Student: The target is regulatory protein RecX from Thermotoga maritima: MDYYQWRKKNRGKKRNLQAKKPLNYALRLLKYRVRFEDELRERLKKQGFADEEVESTITTLKKQGYLDDEKAAYLFALDEMRLKLFGPRVVKMKLKSLGVDEEIIERAIEKALEEIDFHEELKRLKGRFKDRWELRDYLYRRGFDSSLIEEILNKIDGGEE

The starting minibinder is: GLTPEQQTEKDIKEHKKGYEEAMEMHKNGEDVDDVVMELERVADEVNDTMIYVQMQGLPEEKEKEYMELLKEIKDLIDEAIDLIDD

Computed backbone of the complex, before any changes:
């Protein structure tokens, strides 16, 4: 029986929430990727856990170091900028959508920017663009502001080759 | 080059295909952890498309249409993960 048939067969059946502890559910989600506090809170509430249980679970995970929005936002920003070449504006939009506090977002982006050498990352892509204007437009659409774009492009043209 | 609408529609097709391929992995008996990680990868790509759509300056009705389609895919993925990793 495929997944879609399984879902249809089980649609409308109540789950036994007492057999599934909120901490165990949360740890299972954290096994696959880092999660943010508000994101996880919403998933636990969607599962039908009581508000008191949800907040107790969040508190426990924070004490144990499984939830740390400051560290998580920094690592997220670093991966998004380094691996996907997104600029600060896009990374800020993503972190906001995950419910991360704005002050944490700003610090995470600032810290990630201190560690990333965008001209090295973008040198590999330079040959994919016809000219400086096409590359500038690409960076703008990926969330880089004009000042950061100019800084990056000047370093590429200035030649640390 | 693709217009923003063409790019979005292409991405939506690819996300649906990615979901279907992950569910086929599950049907074929592949490891649950591998299936869930693949579903999470597709969900991340859906989020990227949602951000892309929001940045294009599309007419409000068109943006709403795309965001609803993308949310439906994301909801399907979340439901699948909960069921598979039960």
């Amino acid at each position: 029986m495929d997944y879609y048939q399984w879902r249809k067969k089980n649609r409308g059946k109540k789950r036994n929430l007492q057999a599934k502890k909120p901490l165990n559910y949360a740890l299972r989600l954290l096994k696959y990727r880092v999660r943010f506090e508000d994101e996880l809170r919403e998933r636990l509430k969607k599962q039908g856990f009581a508000d008191e249980e949800v907040e107790s679970t969040i508190t426990t995970l924070k004490k144990q170091g499984y939830l740390d929005d400051e560290k998580a936002a920094y690592l997220f920003a670093l991966d998004e900028m380094r691996l996907k070449l997104f600029g600060p504006r896009v990374v800020k939009m993503k972190l906001k959508s995950l419910g991360v506090d704005e002050e944490i977002i700003e610090r995470a982006i600032e810290k990630a920017l201190e560690e990333i050498d965008f001209h090295e990352e973008l040198k590999r892509l330079k040959g994919r663009f016809k000219d400086r204007w096409e590359l500038r437009d690409y960076l703008y659409r990926r969330g880089f502001d004009s000042s950061l774009i100019e800084e990056i492009l000047n370093k590429i043209d200035g030649g640390e080759e | 080059g693709l217009t923003p609408e063409q790019q979005t529609e292409k991405d939506i097709k690819e996300h649906k295909k990615g979901y279907e391929e992950a569910m086929e992995m599950h049907k074929n008996g592949e490891d649950v952890d591998d299936v869930v990680m693949e579903l999470e990868r597709v969900a991340d790509e859906v989020n990227d498309t949602m951000i892309y759509v929001q940045m294009q300056g599309l007419p409000e009705e068109k943006e709403k249409e795309y965001m609803e389609l993308l949310k439906e895919i994301k909801d399907l993925i979340d439901e699948a993960i909960d069921l598979i990793d039960d």

Tutor: All structures and binding effects here are computed rather than measured, so they may be mistaken.

Student: Summarise what D85M means for binding.

Tutor: Greatly enhanced binding is predicted, so this becomes the parent. On binder helix 3, D85 forms a salt bridge with target R28 and a hydrogen bond to Y32. Methionine gives those up but lies against target Y25, R28, L29 and Y32. This largely hydrophobic patch apparently prefers a nonpolar side chain.

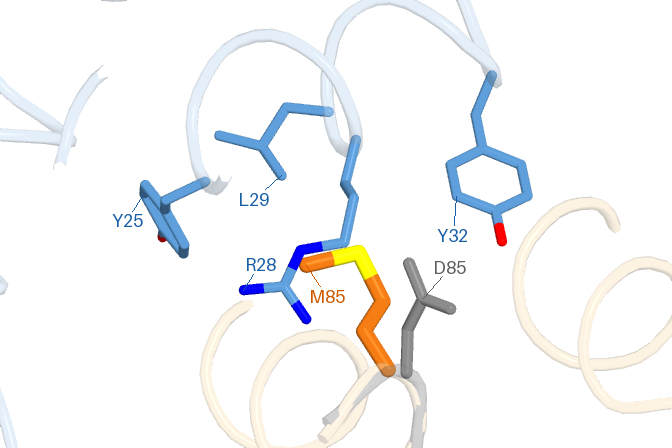
D85M beside target Y25, R28, L29 and Y32, with the old side chain gray, the new one orange and target residues blue. Here and below, any dashes link polar atoms that lie close in one sampled model; the description keeps to bonds found in a majority of the models.

Student: Tell me what Y19F/D75E/E79D does to affinity.

Tutor: It raises predicted affinity slightly, and all three substitutions carry forward. On helix 1, F19 keeps tyrosine's contacts with target Y3 and W6. On helix 3, the salt bridge to target K46 passes from position 75 to 79, which releases target R11. No single substitution can take the credit.

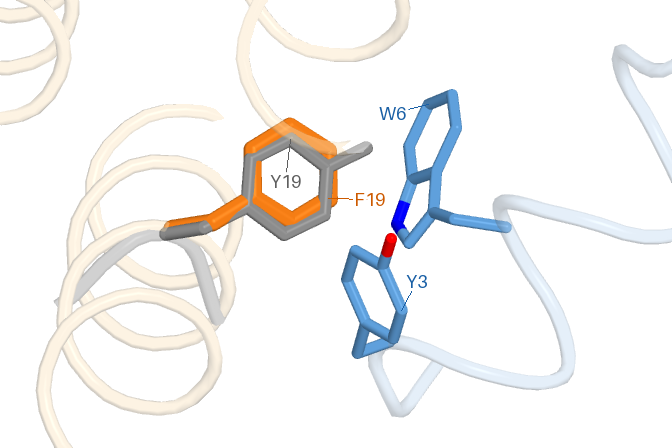
Y19F beside target Y3 and W6.

Student: Gain, loss or no change from M37N/D44S/E72D?

Tutor: Essentially no predicted change, so the parent stays. On helix 2, N37 only grazes target Y32, and S44 loses both a salt bridge to target K84 and a likely repulsion from E80. On helix 3, D72 still pairs with target R7 and adds a hydrogen bond to Y3. These effects may offset each other.

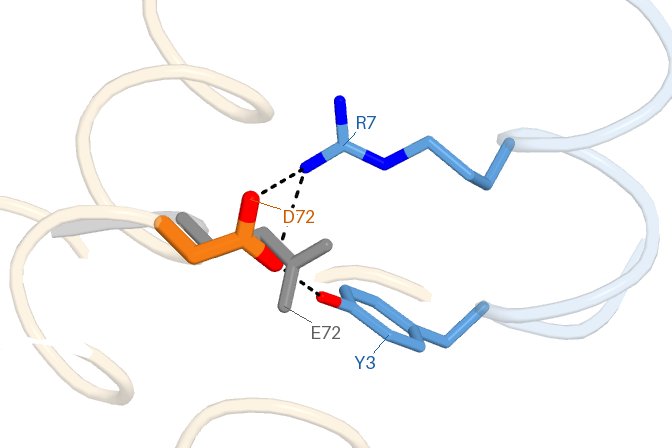
E72D beside target Y3 and R7.

Student: Should I worry about binding with I51L/E72D?

Tutor: Yes, it is predicted to worsen greatly, and the pair is dropped. I51, on helix 2, nestles against target V90, M93 and K94, while leucine loses V90. D72 behaves as in the previous step, so I suspect leucine's different branching fits poorly, though it isn't tested alone.

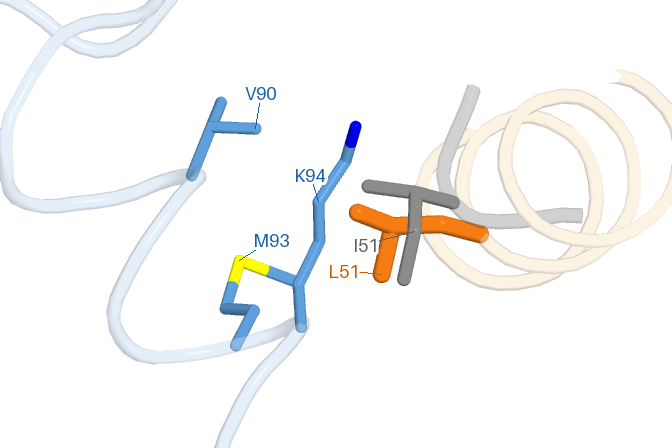
I51L beside target V90, M93 and K94.

Student: Sum up the effect of L76F/D78E.

Tutor: Modelled binding is about the same, and the parent stands. On helix 3, the binder's new ring meets the same target residues as leucine: Y3, W6 and R7. E78 swaps a salt bridge with target R43 for one with K46, apparently an even trade.

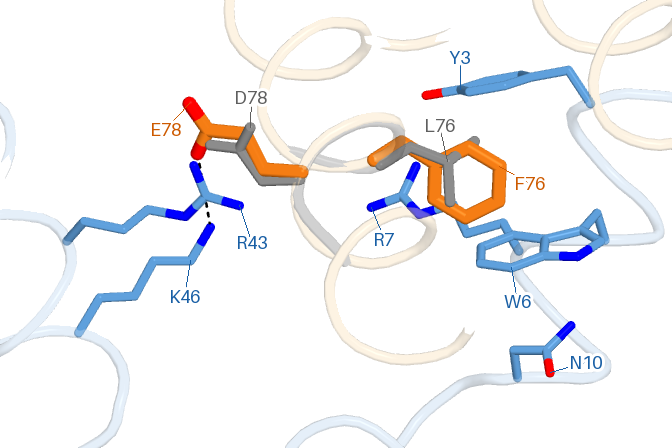
L76F/D78E with target Y3, W6, R7, R43 and K46.

Student: What does E20K do to affinity?

Tutor: It lowers predicted affinity slightly and isn't kept. E20, on helix 1, sits near the like-charged target D2, but also rests against D2 and Y3 and hydrogen-bonds to Y3's backbone. Lysine touches target M1 instead. Losing that fit may outweigh relieving the repulsion.

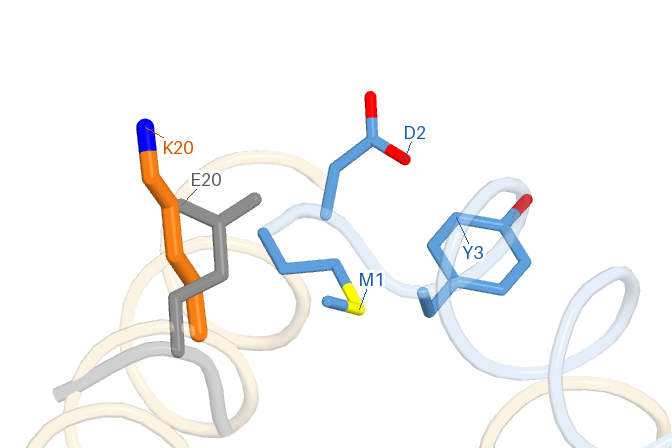
E20K beside target M1, D2 and Y3.

Student: Is M37N alone a gain, a loss or neither?

Tutor: Neither, by the prediction, so the parent remains. Methionine leans on target Y32, which the shorter, polar asparagine hardly reaches. That particular contact seems dispensable.

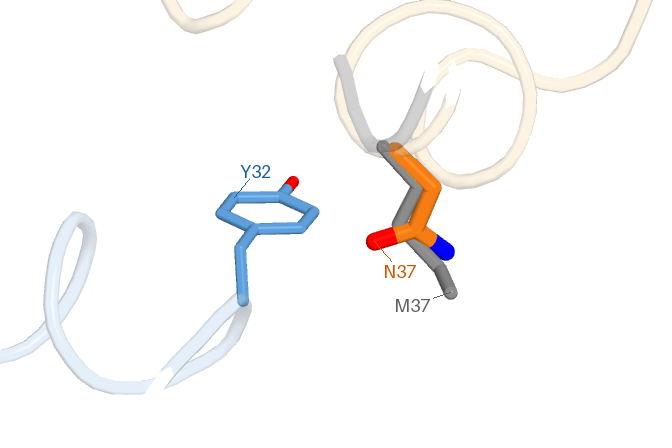
M37N beside target Y32.

Student: Should I worry about binding with K16I/N47L?

Tutor: No, it is predicted to improve, and this becomes the parent. Position 16, on helix 1, touches target Y3 either way. On helix 2, N47 has no lasting target contact, whereas leucine reaches target K94 and L98. Covering that leucine and the lysine's hydrocarbon stem plausibly helps, though the substitutions arrive together. Binder D44 also gains a salt bridge to target K94.

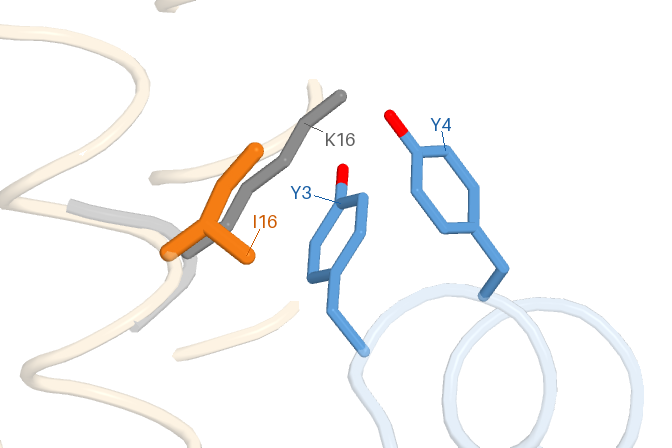
K16I beside target Y3 and Y4.

Student: Summarise the consequence of D33Y/E40Q/M85Q.

Tutor: Reduced binding is expected, so the parent stays. On helix 2, Y33 loses aspartate's salt bridge to target K31 and hydrogen bond to Y32. Q40 exchanges salt bridges with target R33 and R35 for a hydrogen bond to R35. Of methionine's patch, Q85 retains only target Y32. Both lost charge pairing and lost packing could contribute.

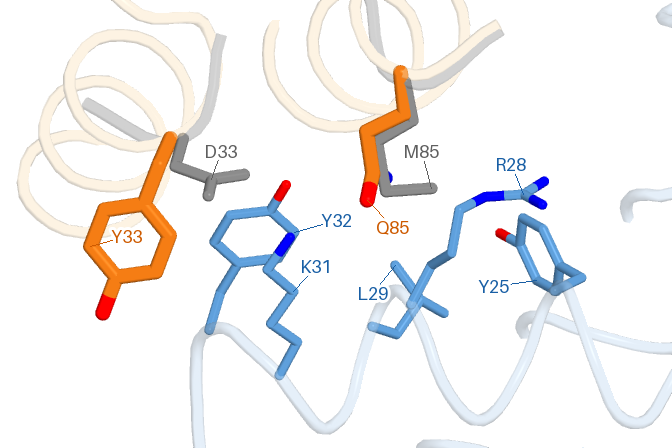
D33Y/M85Q with target Y25, R28, L29, K31 and Y32.

Student: Tell me how E72D/L76A affects affinity.

Tutor: It leaves computed affinity about unchanged and isn't adopted. D72 preserves the salt bridges to target R7 and R11. The small A76 loses target W6 but still meets Y3 and R7, suggesting that bulk is optional there.

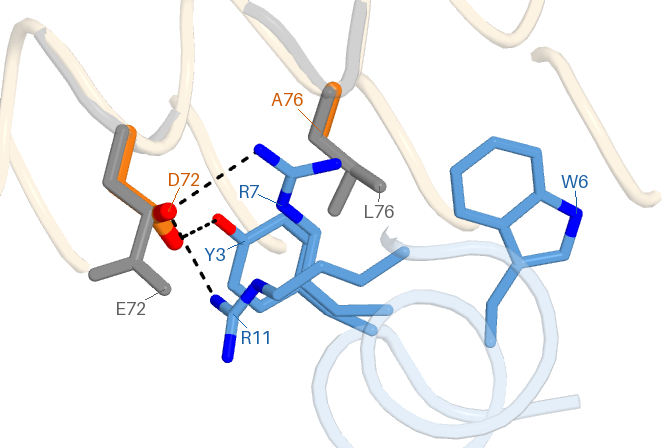
E72D/L76A with target Y3, W6, R7 and R11.

Student: Gain, loss or no change from I16K/L76A?

Tutor: No real change is predicted, and the parent holds. K16 keeps target Y3 and adds a hydrogen bond to Y4, while A76 again loses target W6. Restoring lysine at no evident cost hints that N47L matters more in the K16I/N47L step.

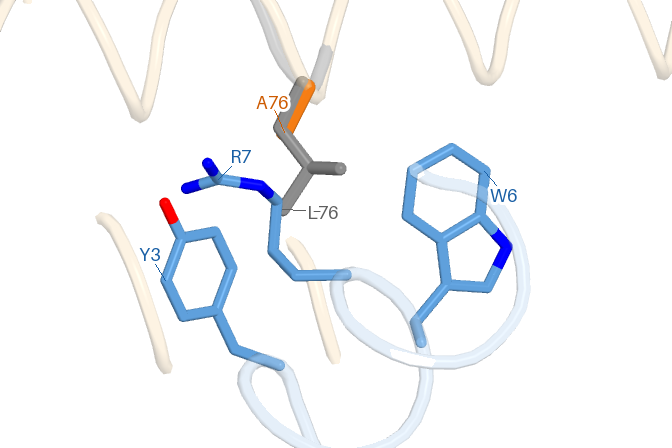
L76A beside target Y3, W6 and R7.

Student: Is F19L/D79Q a reason to worry?

Tutor: No, it seems to leave predicted binding alone, so the parent is retained. L19 keeps target W6 but loses the ring's contact with Y3. In this parent D79 only brushes the target, as does Q79, so removing its charge probably costs little.

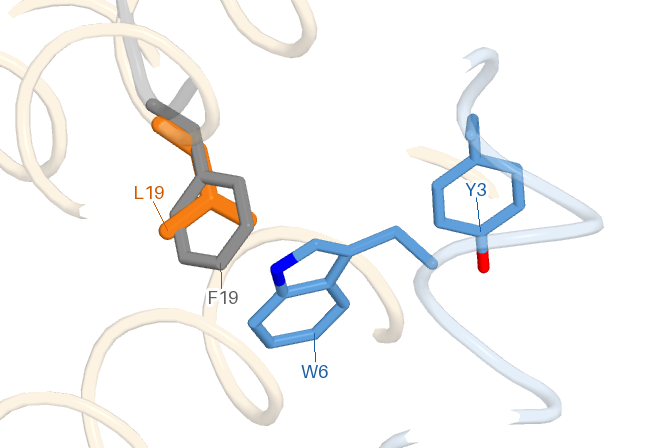
F19L beside target Y3 and W6.

Student: Sum up D44Q for me.

Tutor: Weaker binding is predicted, and it is set aside. Although near target E80, D44 forms salt bridges with K84 and K94, which neutral glutamine merely skims. The earlier step containing D44S shows no such loss, but it has other substitutions and a parent lacking this K94 bridge. The charge's value may therefore depend on its surroundings.

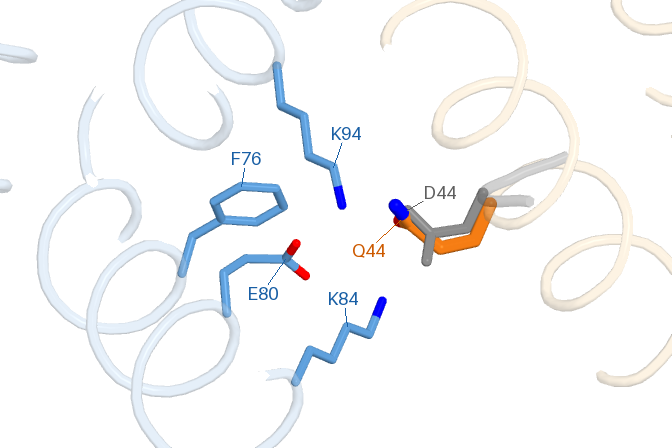
D44Q beside target F76, E80, K84 and K94.

Student: What happens to affinity with E72D/I73V/L76A?

Tutor: It stays about level in the prediction, leaving the parent in place. D72 still pairs with target R7 and R11, V73 nearly lets go of target Y3, and A76 loses target W6. This stretch of helix 3 appears to tolerate smaller side chains.

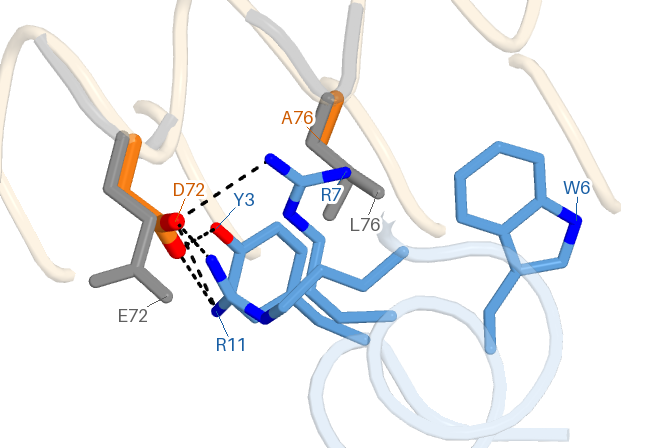
E72D/L76A with target Y3, W6, R7 and R11.

Student: Gain, loss or no change from F19V/D48V/D86Y?

Tutor: A large predicted loss, so none is kept. On helix 2, V48 still touches target F86 but forfeits aspartate's salt bridges to K84 and K94. V19 loses target Y3. The binder's terminal Y86 settles against target Q18, A19 and R28, where aspartate makes little contact. The missing bridges are a plausible cause, but this step doesn't separate the three.

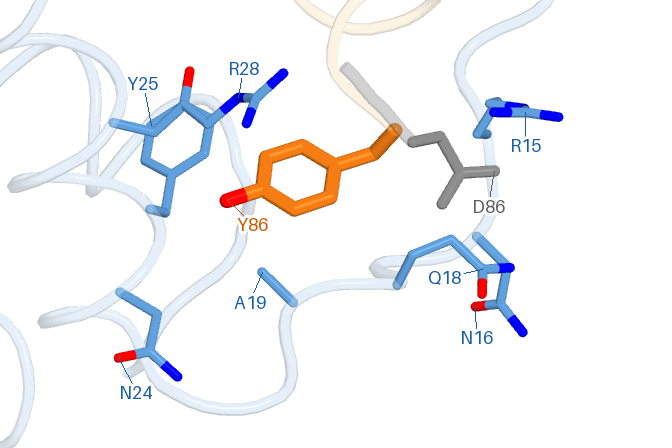
D86Y with target R15, Q18, A19 and R28.

Student: Need I worry about M37N/L76A?

Tutor: No, binding is expected to stay much the same, and the parent stands. N37 slips away from target Y32 and A76 from target W6, and both losses seem tolerable even together.

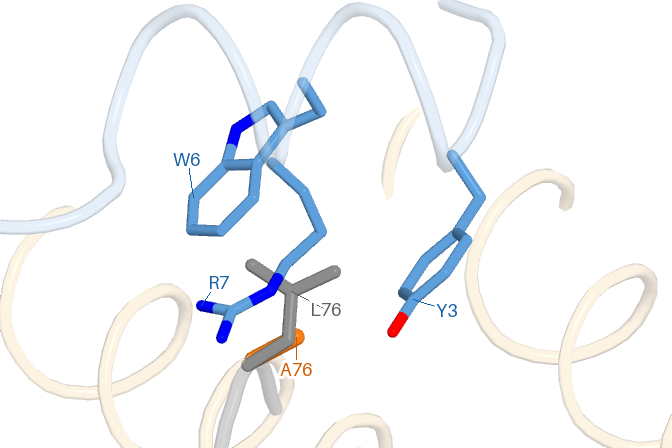
L76A with target Y3, W6 and R7.

Student: Which design comes out best overall?

Tutor: The one carrying K16I/Y19F/N47L/D75E/E79D/D85M, predicted to bind far better than the start: GLTPEQQTEKDIKEHIKGFEEAMEMHKNGEDVDDVVMELERVADEVLDTMIYVQMQGLPEEKEKEYMELLKEIKELIDDAIDLIMD

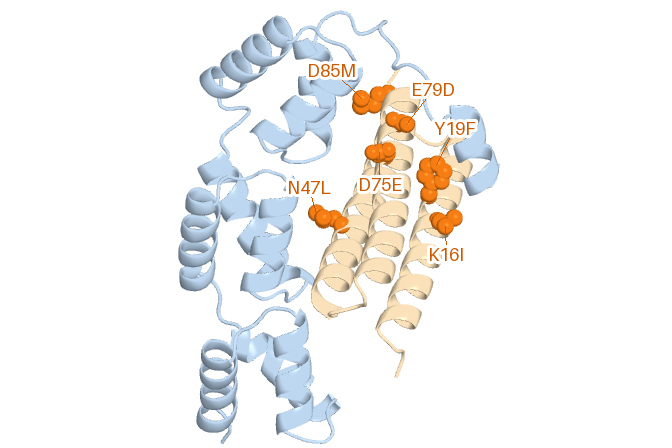
The final complex, with the target pale blue, the binder pale orange and side chains that differ from the start as orange spheres.

Student: So what does RecX want from a binder?

Tutor: The predictions favor nonpolar side chains on two target patches, with acidic residues alongside. The clearest case is binder M85, against target Y25, R28, L29 and Y32. At the other patch they favor binder I51 against target V90, M93 and K94, and binder L47 against target K94 and L98, though both are inferred from combined substitutions.

Among the acids, binder D44 and probably D48 suit target K84 and K94, while binder D33 and E40 appear to suit target K31, R33 and R35. Binder E20 is slightly preferred to lysine. Binder positions 37, 72, 73 and 76 seem tolerant of the replacements tried.

The predictions argue against a polar residue at binder position 85, against reshaping I51, and against neutralising the helix 2 acids that face the target's lysines and arginines.